The target is a DUF6573 family protein from the Bacillus cereus group.

Target sequence: MNSLFGPAIHTYTRAEAIADGSLIDISNTAKEAGITIPIAITKRVFDFMVDNESEKDPVAMDWKTYDICSMLVYAAKRLPGNSEMLYPIVRICNGEESNVNLKATILGGDNGEPVFTVSLPDED

Starting nanobody, numbered sequentially along the chain: EVQLVESGGGLVQPGGSLRLSCAASGRTSSIYGMGWFRQAPGKGRELVASIKVSDDTTYYPDSVEGRFTISRDNAKRMVYLQMNSLRAEDTAVYYCAAKARDSGGFARLYWGQGTQVTVSS

Computed backbone of the complex, before any changes:
Amino acid sequence: MNSLFGPAIHTYTRAEAIADGSLIDISNTAKEAGITIPIAITKRVFDFMVDNESEKDPVAMDWKTYDICSMLVYAAKRLPGNSEMLYPIVRICNGEESNVNLKATILGGDNGEPVFTVSLPDED
Amino acid sequence: EVQLVESGGGLVQPGGSLRLSCAASGRTSSIYGMGWFRQAPGKGRELVASIKVSDDTTYYPDSVEGRFTISRDNAKRMVYLQMNSLRAEDTAVYYCAAKARDSGGFARLYWGQGTQVTVSS
Repeated sequence: MNSLFGPAIHTYTRAEAIADGSLIDISNTAKEAGITIPIAITKRVFDFMVDNESEKDPVAMDWKTYDICSMLVYAAKRLPGNSEMLYPIVRICNGEESNVNLKATILGGDNGEPVFTVSLPDED
Repeated sequence: EVQLVESGGGLVQPGGSLRLSCAASGRTSSIYGMGWFRQAPGKGRELVASIKVSDDTTYYPDSVEGRFTISRDNAKRMVYLQMNSLRAEDTAVYYCAAKARDSGGFARLYWGQGTQVTVSS
């Protein structure tokens, strides 16, 4: 009897994560780099790599977003078949460069479609 | 690799104008963004203008908006900074910067040597 009328189980969806800002959809920029499946970055990647300066220069933020996509494409060609990979990228903040890694995963989206999520390596 | 050479700096009175030039050479086809930065003594480098190569979208911080204009001539591989209504606080070394892919595929910032702009009465 409980299973027929028990509380509905609600699973936190990718769409909800994008709506609440936990994921930032970058699919439009990704198309410019040749990525045709949906792709999002975590809020932590966004703050670390994209919106990481006090001057909010949208031209620079677009460059940084494109770099995330283009370096993923470059790395994916060298490591085909992996559902999870680390890839190197140059982080630029206040004119200074540093080498960092990002983590890309391919998982099923809300409808089972393949989607990319880019996160920091220590995000789980 | 990309090389950048600035020119056009100098001494100017408040309210005056200067035009800075930046010549790019080397792997210039890999450039997808360019900008001008400045550094006053004892301070960090700060952005003053940027331009996206694909569609010429520009950006200026509030401190220079309406006074400075970035432009480029793609055929000559040149980027310019027109600086009008100059003020004493604009005194700095001005650097051209380019964002381009290196031979290993990484996006990098390339810097010129800098050109001094001094605004003094």

All structures and binding effects here are model predictions, not experimental findings.

The first mutant changed L to P at position 109, in the nanobody's CDR3, and predicted binding dropped far below that of the starting design, our baseline. L109 had packed against the target's I92 and G95, with a backbone hydrogen bond to E97. Proline lacks an amide hydrogen and restricts the backbone, which may have disturbed that arrangement. The model could not place the mutant with confidence.

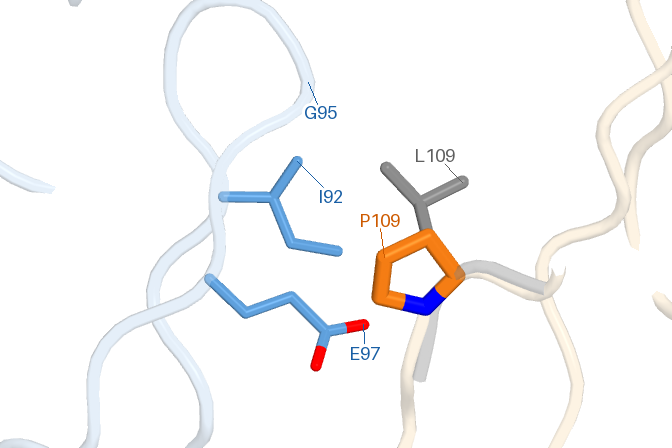
L to P at position 109, overlaid on the baseline pose near target I92, G95 and E97, with the old side chain gray, the new one orange and target residues blue. Dashes in these pictures mark polar contacts in a single prediction; the discussion ignores those that don't recur across predictions.

With L to R at position 109, predicted affinity fell steeply, again with no reliable pose. Arginine can still make backbone hydrogen bonds, so a simpler reading of both mutants was that this pose relied on leucine's hydrophobic fit against the target's I92.

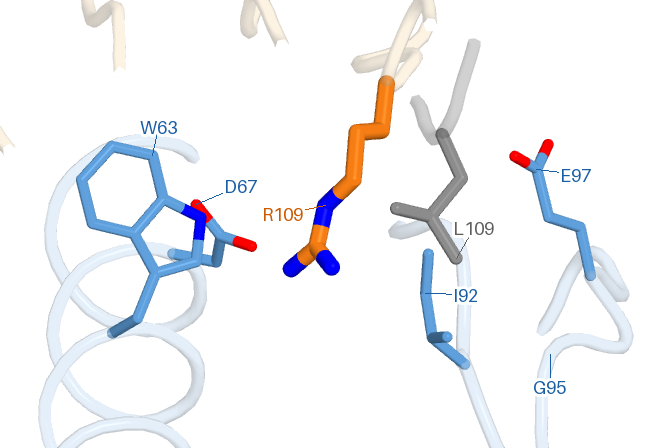
L to R at position 109, with target W63, D67, I92, G95 and E97.

For Y to K at position 59, in CDR2, we'd expect stronger binding than the baseline's. The tyrosine had lain against the target's E55, D57, P58 and V59, hydrogen bonding to E55. Lysine instead formed salt bridges with the target's E32 and D62, a natural match for its positive charge.

The whole pose shifted too. The nanobody's Y32 left the target's W63 to pack on D67 and S70 and make a backbone hydrogen bond to Y66, while its L47 and S50 let go of the target's D57. The gain may have come from both the charge pairing and this new seating. The mutant became the baseline.

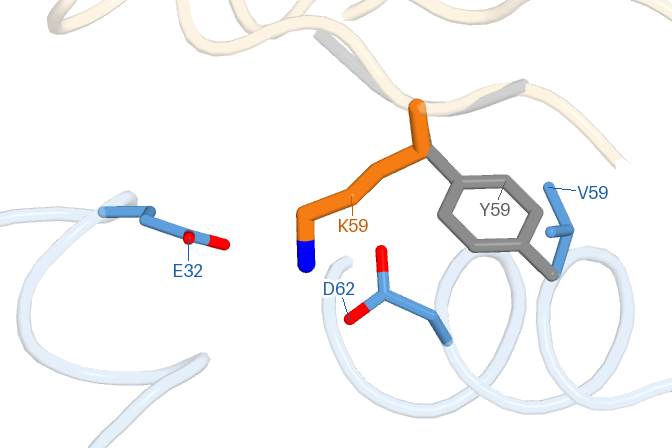
Y to K at position 59, with the old binder overlaid on the new pose near target E32, V59 and D62.

Changing K to I at position 99, in CDR3, probably impaired binding severely. K99 had packed on the target's W63 and D67, hydrogen bonded to the W63 backbone and formed a salt bridge with D67. Isoleucine offers hydrophobic surface but can make neither polar interaction, and no convincing pose emerged.

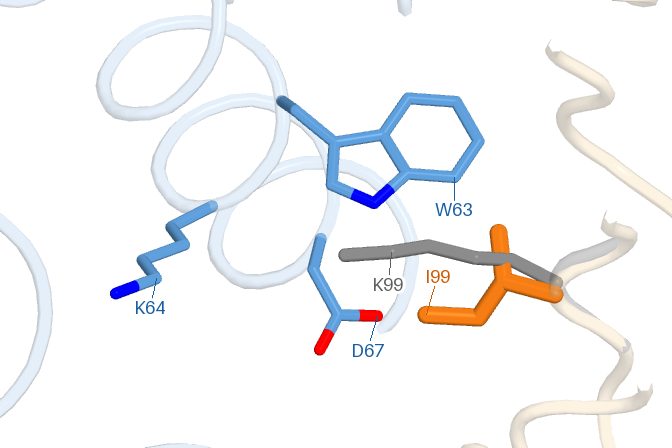
K to I at position 99, overlaid on the baseline pose near target W63, K64 and D67.

The next mutant paired G to F at position 35, in CDR1, with D to Y at position 55, in CDR2. Its modelled interface bound worse. F35 packed on the target's W63, which glycine had only grazed, and Y55 lay against the target's E32 as the aspartate had. The nanobody's K52 also reached W63, but its F37 and L47 lost that contact, and its S54 lost a hydrogen bond to the target's E32 backbone. The added bulk may have displaced useful packing, though neither mutation could be blamed individually.

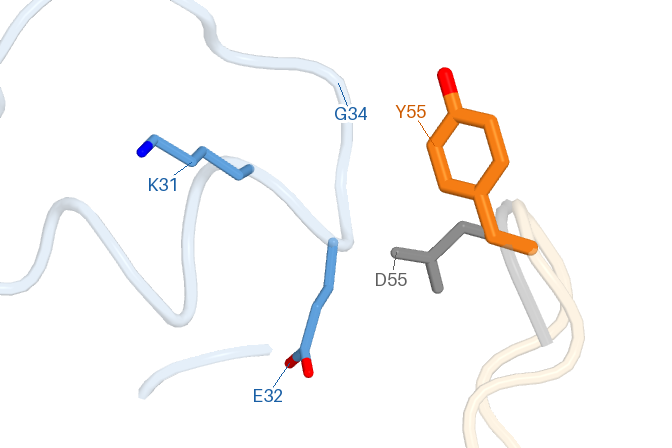
D to Y at position 55, with target K31, E32 and G34.

Per the model, K to G at position 99 sent binding sharply downward and left the pose uncertain. Glycine removed the side chain that had reached the target's W63 and D67. Since isoleucine had fared badly too, the site seemed to need lysine's combination of length and charge.

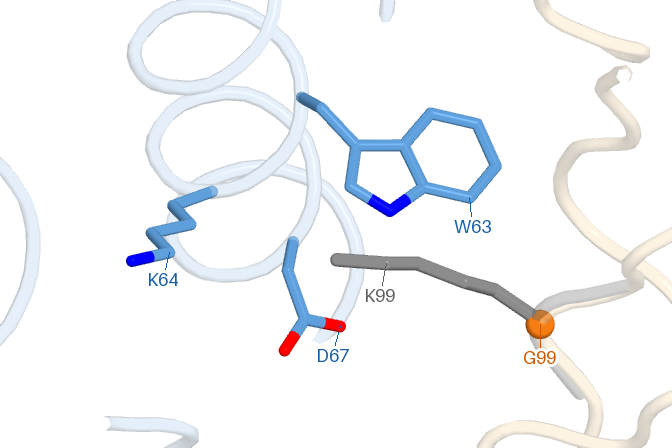
K to G at position 99, overlaid on the baseline pose near target W63, K64 and D67.

With G to R at position 33, in CDR1, computed affinity fell a long way. The glycine had made only faint contact with the target's W63 and Y66. There may have been no room for arginine beside those rings, or the loop may have needed glycine's flexibility. Without a dependable pose, the cause stayed open.

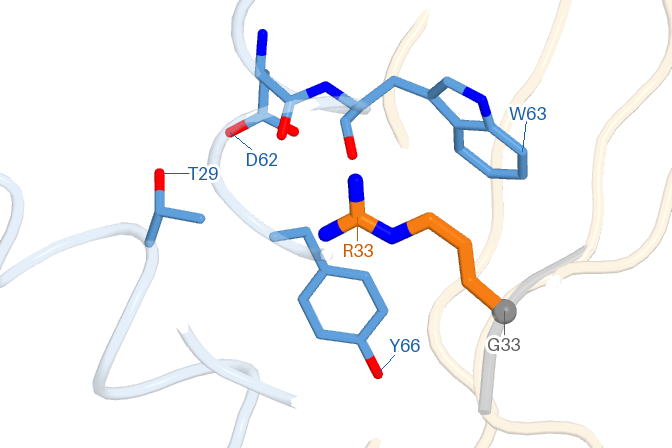
G to R at position 33, overlaid on the baseline pose near target T29, D62, W63 and Y66.

For L to R at position 109, now made alongside K59, we'd expect binding to be stronger than the baseline's. In the shifted pose, leucine packed only on the target's I92. Arginine kept that contact and added a salt bridge to the target's E55, although the nanobody's Y32 lost its packing on the target's M71. The same mutation had been heavily penalized in the starting design, so the new pose had presumably made E55 an accessible partner. This mutant became the baseline.

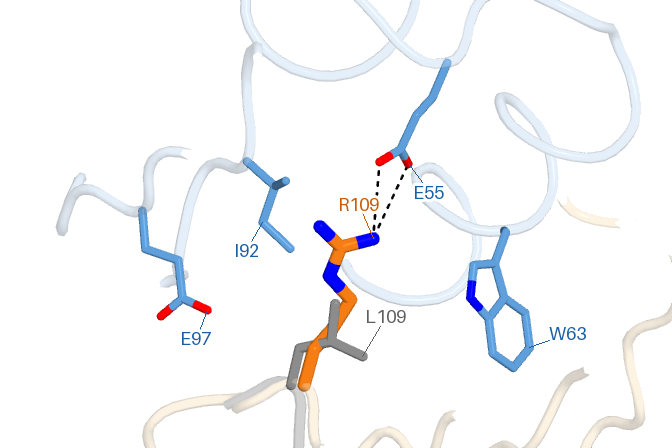
L to R at position 109, with target E55, W63, I92 and E97.

Combining V to W at position 53 with K to Y at position 59, both in CDR2, probably did major harm to binding. No trustworthy pose was found. V53 had just brushed the target's Y66, where tryptophan may have been too large, and restoring tyrosine gave up the salt bridges to the target's E32 and D62. Either change could have been responsible.

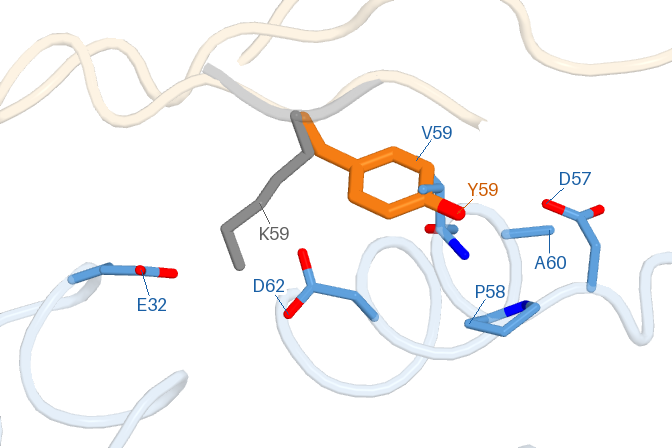
K to Y at position 59, overlaid on the baseline pose near target E32, D57, P58, V59 and D62.

With R to P at position 109, the predicted interface bound less well. Proline packed on the target's I92 and E97, but the salt bridge to E55 was gone, and the nanobody's K99 lost its hydrogen bond to the target's W63 backbone. Like leucine, proline supplied packing without charge, suggesting that the charge was what this pose rewarded.

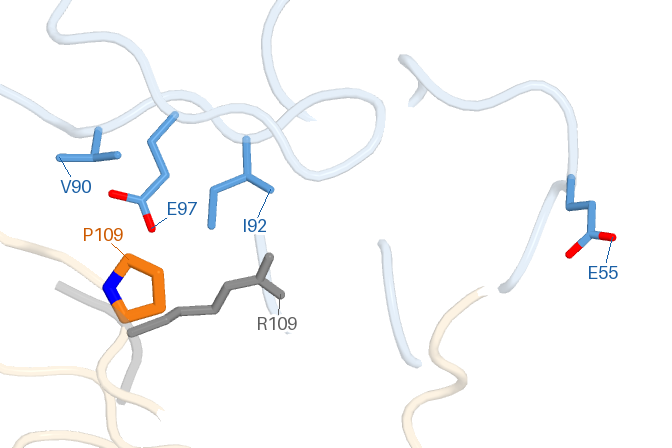
R to P at position 109, with target E55, V90, I92 and E97.

After S to R at position 54, in CDR2, and S to D at position 103, in CDR3, modelled binding moved upward. S54 had hydrogen bonded to the target's Y66 and E32 backbone, whereas the longer arginine packed on the target's A33 and G34. Position 103 made no consistent contact with the target before or after. These contacts did not clearly explain the gain, and neither mutation was tested alone. Both were carried into the new baseline.

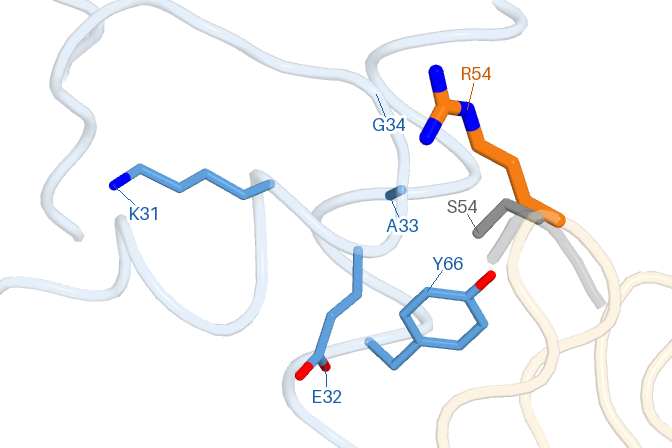
S to R at position 54, with target K31, E32, A33, G34 and Y66.

When K to I at position 99 was made on this baseline, predicted affinity plunged and the model could not settle on a pose. The gains elsewhere apparently could not replace lysine's hold on the target's W63 and D67.

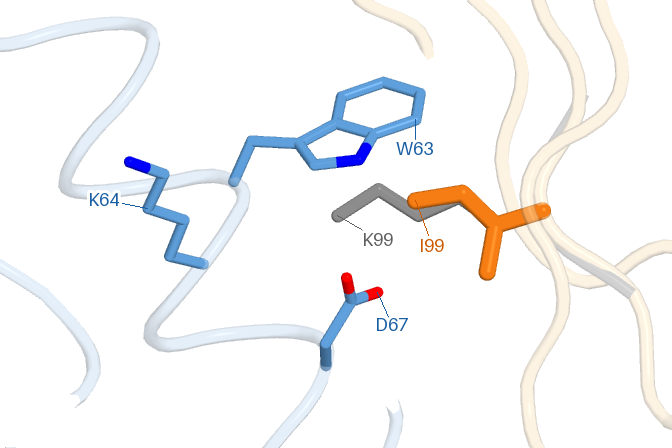
K to I at position 99, with target W63, K64 and D67.

For K to F at position 59, we'd expect far weaker binding. Phenylalanine traded the salt bridges with the target's E32 and D62 for packing on P58 and V59, and the nanobody's F106 lost contact with the target's N99. Like the original tyrosine, the ring found a surface to rest on, but that seemed a poor substitute for pairing with the acidic side chains.

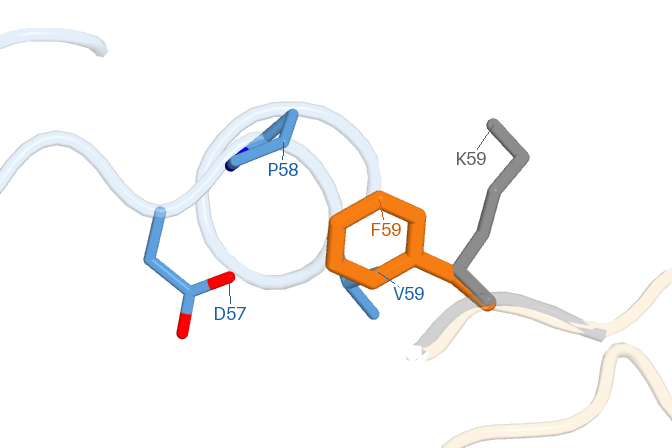
K to F at position 59, with the old binder overlaid on the new pose near target D57, P58 and V59.

Making Y to L at position 32, in CDR1, together with K to I at position 99 probably weakened binding drastically. Y32 had packed on the target's Y66, D67 and S70 and hydrogen bonded to D67, so this mutant replaced two of that aspartate's polar partners at once. Its placement was unreliable. Because I99 was so damaging alone, the result said little about L32.

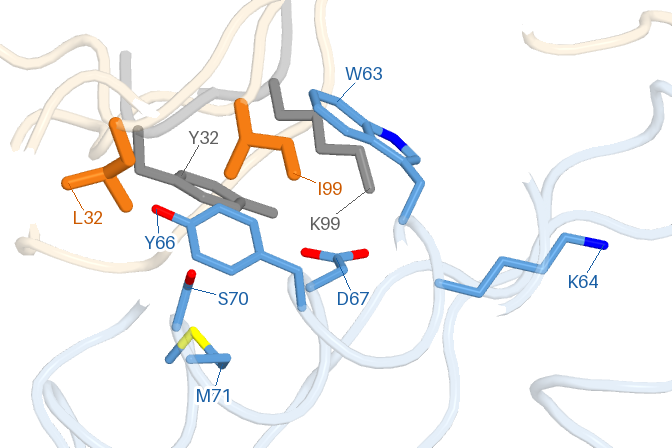
Y to L at position 32 and K to I at position 99, with target W63, Y66, D67 and S70.

With Y to L at position 32 alone, the interface was predicted to bind far worse, and the pose was again unresolved. Even with K99 intact, leucine apparently could not stand in for tyrosine's broad ring and hydrogen-bonding hydroxyl against the target's helix.

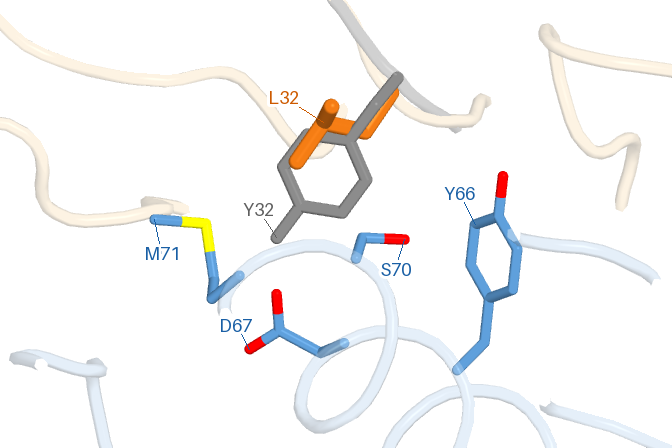
Y to L at position 32, with target Y66, D67, S70 and M71.

The best design overall carried Y to K at position 59, L to R at position 109, S to R at position 54 and S to D at position 103. It had a confidently modelled interface and was predicted to bind far better than the starting nanobody.

Final sequence: EVQLVESGGGLVQPGGSLRLSCAASGRTSSIYGMGWFRQAPGKGRELVASIKVRDDTTKYPDSVEGRFTISRDNAKRMVYLQMNSLRAEDTAVYYCAAKARDDGGFARRYWGQGTQVTVSS

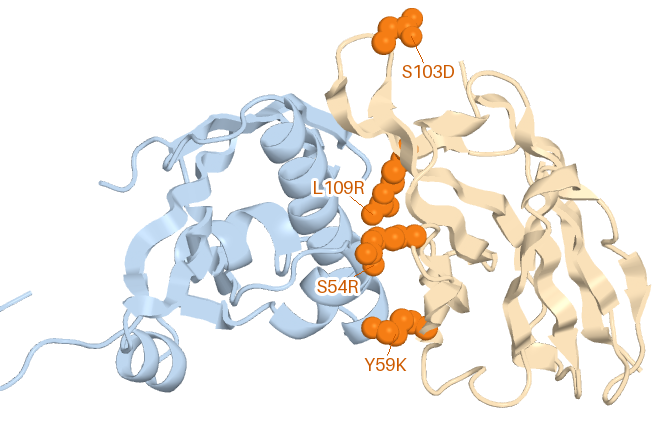
The whole final complex, with the target pale blue, the binder pale orange and side chains that differ from the start as orange spheres.

The predictions favored long, positively charged binder side chains aimed at the target's acidic residues: K99 at D67, K59 at E32 and D62, and, once K59 had shifted the pose, R109 at E55. They also favored tyrosine at binder position 32, packed along the target's helix and hydrogen bonded to D67. Around these anchors, the binder's L47 and S50 covered the target's W63, and its K52 added salt bridges to E32 and D62. R54 and D103 were favored only as a pair.

The predictions argued against uncharged residues at binder positions 59, 99 and 109 in this pose, against leucine at 32 and against arginine in place of the small G33. Large aromatics at 35, 53 and 55 also warranted caution, although each was tried only alongside another mutation.